Researcher: The target is a bacterial DUF4242 domain-containing protein, possibly just one domain of it.

Target sequence: MAQDGLQTFVIERPIPGVGSFPLARKEGISRASNAAIAQMEGKVEWVHSYLTEVGTVCIYRATDEGQIADHAQLAGAPLGPITAVDRVLPD

Starting nanobody: QVQLVESGGGLVQAGDSLRLACAASGITSSIYAMGWFRQAPGKEREYIARIRRSDGSTYYADSVKGRYTISRDNAKNTAYLQMNSLKPEDTANYYCAATTLRRVGGTYYASQYWGQGTQVTVSS

In silico complex, binder last:
Amino acid sequence: MAQDGLQTFVIERPIPGVGSFPLARKEGISRASNAAIAQMEGKVEWVHSYLTEVGTVCIYRATDEGQIADHAQLAGAPLGPITAVDRVLPD
Amino acid sequence: QVQLVESGGGLVQAGDSLRLACAASGITSSIYAMGWFRQAPGKEREYIARIRRSDGSTYYADSVKGRYTISRDNAKNTAYLQMNSLKPEDTANYYCAATTLRRVGGTYYASQYWGQGTQVTVSS
């Protein structure tokens, strides 16, 4: 949990075959997401995404889970489960 | 499950105002936010306004900021879009949208719902 008031969330998005999309198509997804984030006044921050053959697993930071849902609607992105991160396993 | 019914569209002249309404029914207690999109012929759909149920916070696209106001009657699960100083470029089909959130343990599940749209035409 960061001291900036943002929580970390794990988001699953069902996008079949996204791991094998051409680079230009992957970049288009990123652009749509980033455009949406720019309109959200710092309430949502992208950390990174893992792309698989069934979809993405995205790590975001946001003021609450509703901002994750708002981001998806604004970006036109599919949205699966949103899981709040309570703790990080210590090293 | 949520159903959305829009009303209030029509033909107006530039400079006029219109008020759209969107009534939600079904399992409305799970609604997190309600909002509006619009789509003009040949253009991509634009998310123009949103209001959050919990605190009433709002979002507006730059294209409508200052001219449109979204509001909500939580008791009626109805969102309103007041559109002032309308311009011909505001001509579009306006769609109501709702986002629900359901929590199971530490995980949230969201669903998105859409109305059928109501046409707004602004003549010069």

Where is the site?

Modeller: It spans a helix, target Glu65 to Leu74, and a strand, Gly80 to Ala84, plus Gln39, Asp64 and Leu79. The binder's CDR3 follows the strand, while its other loops and framework face the helix. All structures and outcomes here are computed, not measured. Each step modifies the incumbent, the best design so far.

Researcher: True or false: L101A in CDR3 changes binding very little.

Modeller: False; predicted binding deteriorates. Binder Leu101 rests against target Glu65, which alanine may be too short to reach, but the variant has no reliable pose to confirm that.

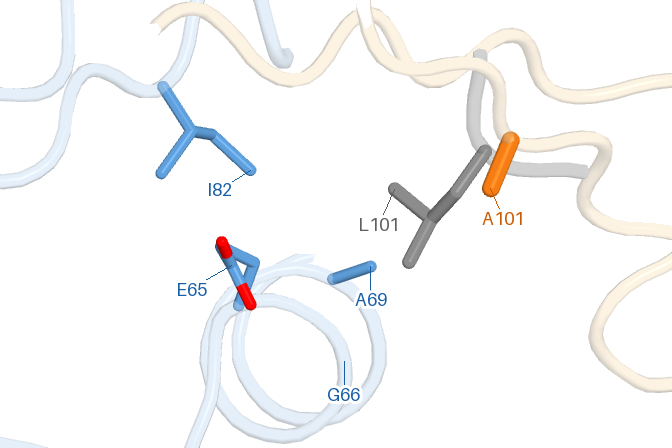
L101A beside target Glu65 and Ala69, with the old side chain gray, the new one orange and target residues blue. Here and below, any dashes link polar atoms that lie close in one sampled model; a bond that most other predictions lack is treated as absent in the text.

Researcher: Hypothetically, would L101Q+Y108H make binding worse or better?

Modeller: Far worse, by prediction. Both original residues touch target Glu65, and binder Tyr108 forms a backbone hydrogen bond with target Ile82. The variant cannot be placed confidently, and neither substitution can be blamed alone.

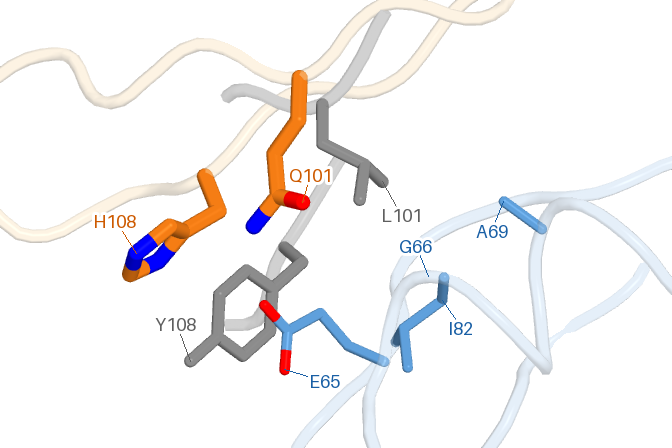
L101Q+Y108H laid onto the earlier pose, near target Glu65 and Ile82.

Researcher: In your opinion, does Y32L+Y108H push affinity up or down?

Modeller: Predicted affinity goes sharply down. Binder Tyr32, in CDR1, lies against target Gly66, and replacing both tyrosines leaves the pose uncertain. Y108H recurs, making it a suspect, though it is not isolated.

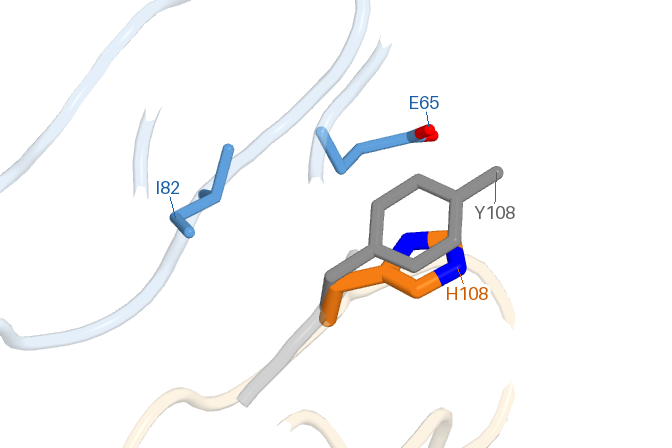
Y108H beside target Glu65 and Ile82.

Researcher: Can I order G106A+T107G without worrying about losing binding?

Modeller: No, expected binding drops steeply. Binder Gly106 pairs its backbone with target Ala84, while binder Thr107 touches target Pro81 and hydrogen-bonds to Thr83. No dependable pose emerges; losing the threonine side chain and shifting the flexible glycine may unsettle this pairing.

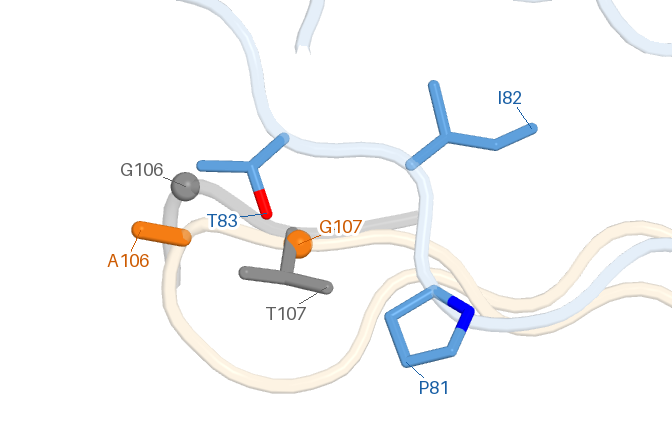
G106A+T107G along target Pro81, Ile82 and Thr83.

Researcher: Does Q112F make the association less stable?

Modeller: No, it becomes far more stable in the model. Binder Gln112, in CDR3, only grazes target Gln73, whereas phenylalanine settles against target Ala69, Gln73 and Leu79. The ring probably buries a largely nonpolar patch. This becomes the incumbent.

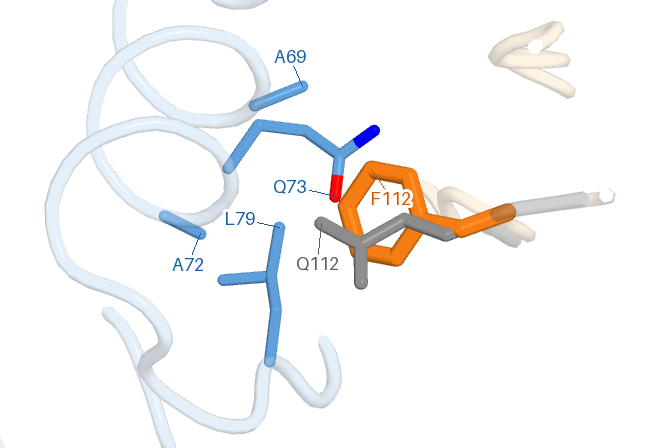
Q112F among target Ala69, Gln73 and Leu79.

Researcher: True or false: against that incumbent, Y32H changes binding very little.

Modeller: False; predicted binding improves, and His32 is kept. Both rings touch target Gly66 and hydrogen-bond to its backbone and to Asp70. The smaller histidine gives up packing against target Asp70, so the contacts do not readily explain the gain.

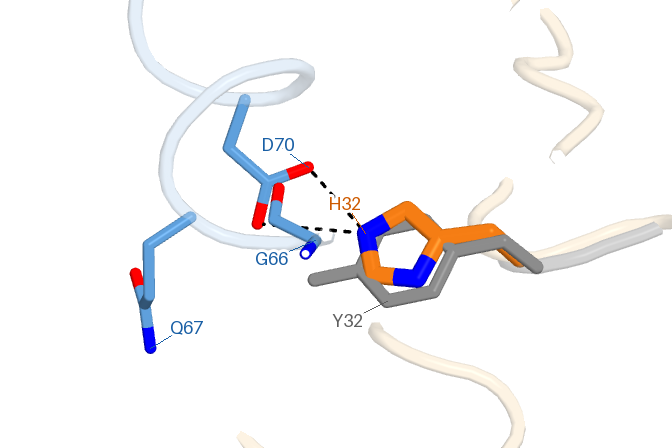
Y32H beside target Gly66 and Asp70.

Researcher: Would Y108R make this a worse binder or a better one?

Modeller: Far worse, the prediction says. Binder Arg108 keeps the backbone bond to target Ile82, and both it and binder Arg103 gain salt bridges to target Glu65. However, the hydrogen bonds to target Thr83 and Ala84 disappear, suggesting that the new charge pairs cannot repay a disturbed strand pairing.

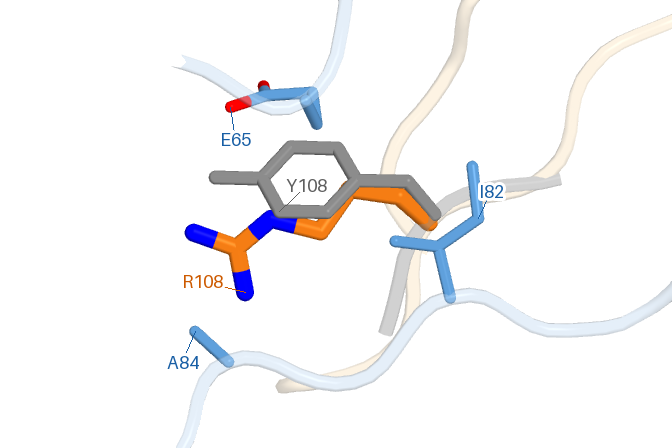
Y108R near target Glu65, Ile82 and Ala84.

Researcher: What is your view on T107V: affinity up or down?

Modeller: Neither, it seems from the model, so the incumbent stays. Valine resembles threonine in shape and still touches target Pro81, but lacks the hydroxyl. Bonds to target Thr83 and Ala84 vanish, so their loss alone cannot explain the previous step.

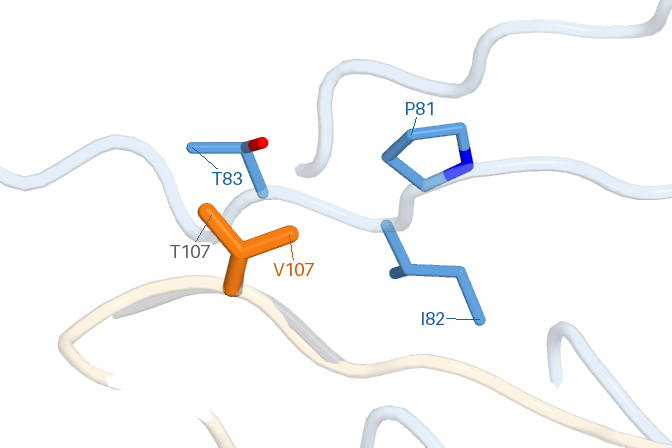
T107V beside target Pro81 and Thr83.

Researcher: Can I order T107D+Y109M without risking binding?

Modeller: No, binding is expected to drop. Binder Asp107 retains threonine's contacts, and Met109 touches target Gly80 as well as Pro81, but the backbone bond to target Ala84 goes. The added charge or the missing aromatic ring could be responsible.

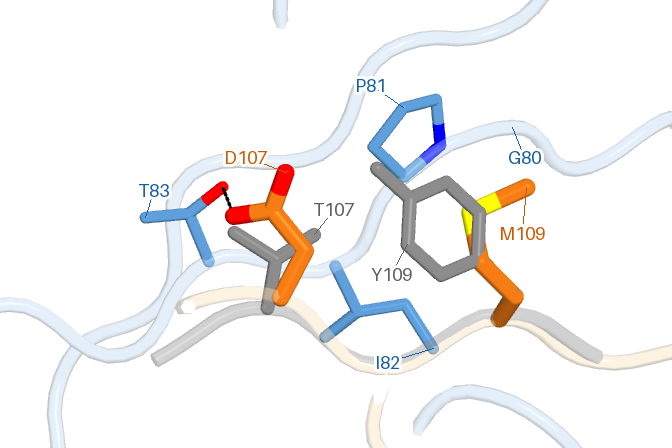
T107D+Y109M along target Gly80, Pro81 and Thr83.

Researcher: Does H32Y+F112E destabilize the association?

Modeller: Yes, modelled stability falls greatly. Binder Tyr32 makes ample contact with the helix, but Glu112 merely brushes target Gln73, where phenylalanine covers Gln73 and Leu79. A carboxylate plausibly suits that patch poorly, although this step does not separate the substitutions.

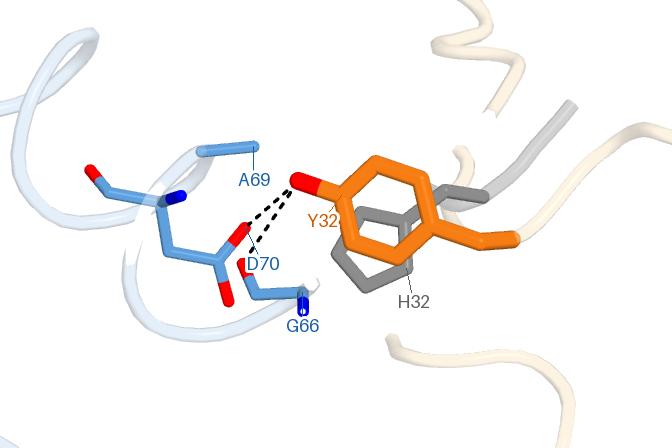
H32Y beside target Gly66, Ala69 and Asp70.

Researcher: True or false: T99M leaves binding much as it is.

Modeller: False; computed binding weakens. Binder Thr99, in CDR3, skims target Ala69 and Gln73, while methionine presses against Ala69. That added contact does not explain the loss, though confining a long, flexible side chain may carry a cost.

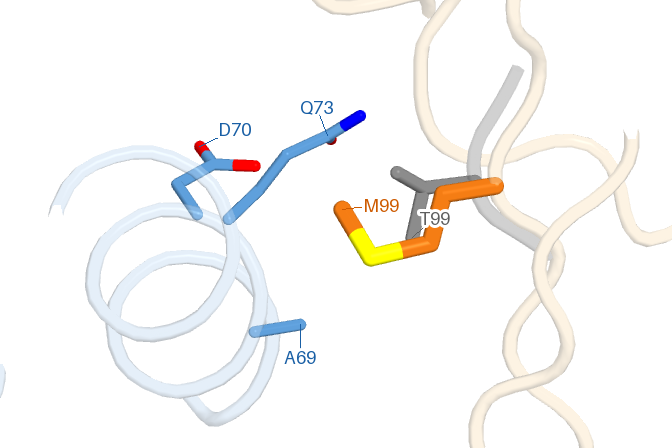
T99M near target Ala69 and Gln73.

Researcher: Suppose we take H32Y+T107F: worse or better?

Modeller: Much worse, as modelled. Binder Tyr32 touches target Gly66 but lacks histidine's hydrogen bonds. Binder Phe107 stays on target Pro81, while the bonds to target Thr83 and Ala84 are lost. A new salt bridge from binder Lys65 to target Glu41, and contact between binder Phe112 and target Ala69, apparently cannot compensate.

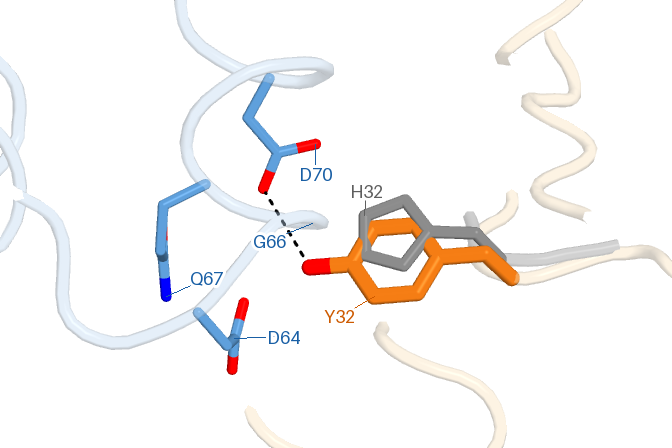
H32Y near target Asp64, Gly66 and Asp70.

Researcher: Which way do you think G106F+A110P moves affinity?

Modeller: Up, by prediction, and both join the incumbent. Binder Phe106 preserves the backbone bond to target Ala84. Binder Ala110 hardly reaches target Ala69 and Leu79, whereas proline sits against Leu79 and Gly80. Proline may also stiffen the loop, but the credit belongs to the pair.

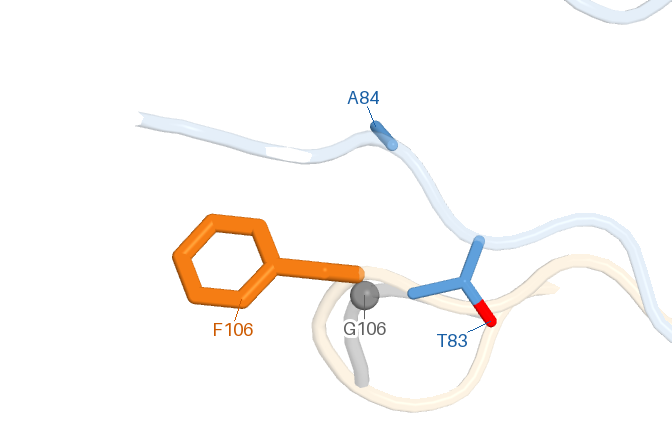
G106F beside target Thr83 and Ala84.

Researcher: Could I order T99G+P110K and count on keeping binding?

Modeller: No, a large loss is predicted. Binder Gly99 makes no lasting contact, and Lys110 touches target Leu79 but not Gly80. Binder His32 loses its hydrogen bonds and Phe112 leaves target Leu79, while binder Arg52 gains contacts with target Gly66 and Gln67. A looser CDR3 may be shifting the interface.

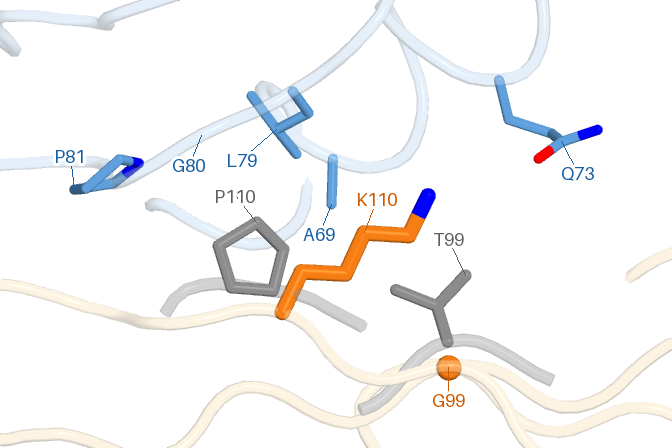
T99G+P110K near target Ala69, Leu79 and Gly80.

Researcher: Is the association less stable with R52S?

Modeller: Yes, in the model. Binder Arg52, in CDR2, forms salt bridges with target Asp64 and Asp70; short, neutral serine scarcely reaches Asp70. Binder Phe37 also leaves target Gln73, and binder Tyr59 loses its bond to target Gln39. A new bridge from binder Asp55 to target Lys43 seems insufficient to offset this.

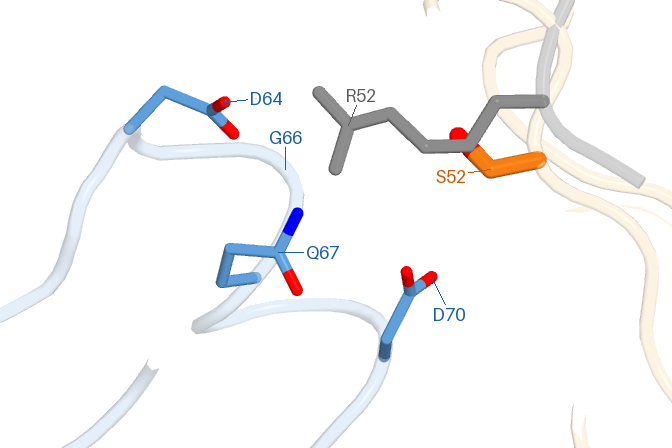
R52S near target Asp64 and Asp70.

Researcher: True or false: Y108S makes little difference to binding.

Modeller: True, as predicted, and the incumbent stands. Serine keeps the backbone bond to target Ile82 and the contact with Glu65, to which it adds a hydrogen bond. The ring therefore appears dispensable here.

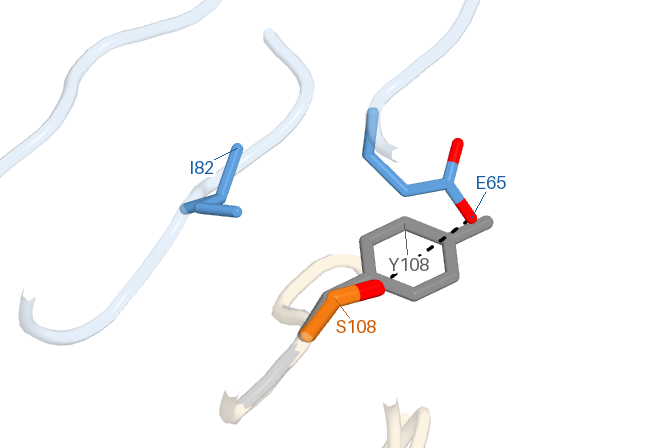
Y108S beside target Glu65 and Ile82.

Researcher: Hypothetically, is binding worse or better with H32K?

Modeller: Predicted binding is worse. Histidine hydrogen-bonds to target Gly66 and Asp70, while lysine finds no steady partner despite the nearby acid. A compact polar ring may fit here better than a flexible charged chain.

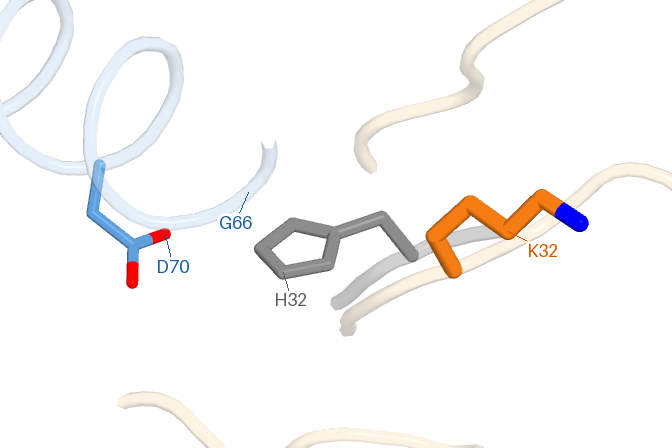
H32K near target Gly66 and Asp70.

Researcher: Would you say H32Y alone pushes affinity up or down?

Modeller: Neither direction, the model suggests, so His32 stays. Tyrosine keeps both hydrogen bonds and adds packing against target Asp70, which loses its bridge to binder Arg52. Histidine's earlier advantage may depend on the surrounding sequence.

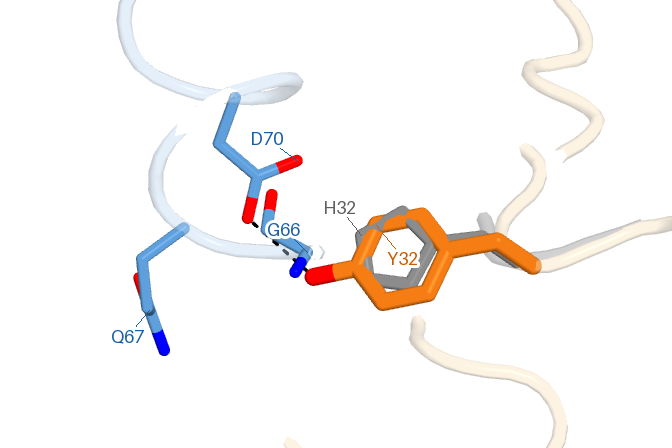
H32Y beside target Gly66, Gln67 and Asp70.

Researcher: Which design is best overall?

Modeller: The one carrying Y32H+G106F+A110P+Q112F, with a confidently modelled interface and far better predicted binding than the start.

Its sequence: QVQLVESGGGLVQAGDSLRLACAASGITSSIHAMGWFRQAPGKEREYIARIRRSDGSTYYADSVKGRYTISRDNAKNTAYLQMNSLKPEDTANYYCAATTLRRVGFTYYPSFYWGQGTQVTVSS

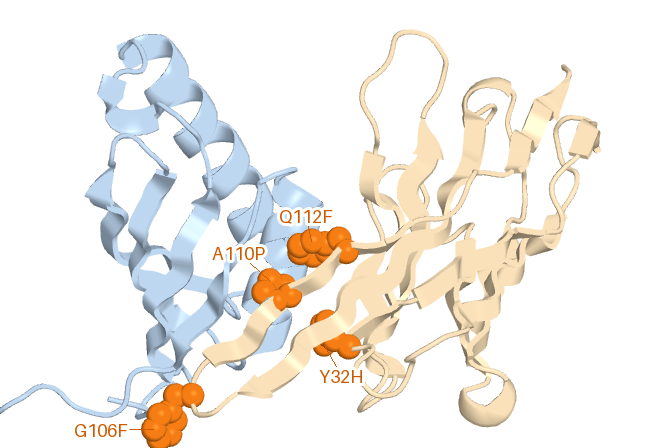
The final complex, with the target pale blue, the binder pale orange and side chains that differ from the start as orange spheres.

Researcher: What does this target want from a binder?

Modeller: The predictions most clearly favor a hydrophobic ring at binder position 112, covering target Gln73 and Leu79. Along the helix, they favor binder Arg52 facing target Asp64 and Asp70, a hydrogen-bonding ring at binder position 32, and binder Leu101 against target Glu65. Binder Phe37, Tyr47, Arg50 and Tyr59 also make contacts, but their alternatives are untested.

Along the strand, they favor backbone pairing with target Ile82 and Ala84, and binder Phe106 together with Pro110. Binder position 107 accepts threonine or valine, and 108 tyrosine or serine.

They disfavor binder Lys32, Ser52, Met99, Ala101 and especially Arg108. Every step introducing a charged side chain lowers predicted binding, so nearby target acids alone are a poor reason to add positive charge.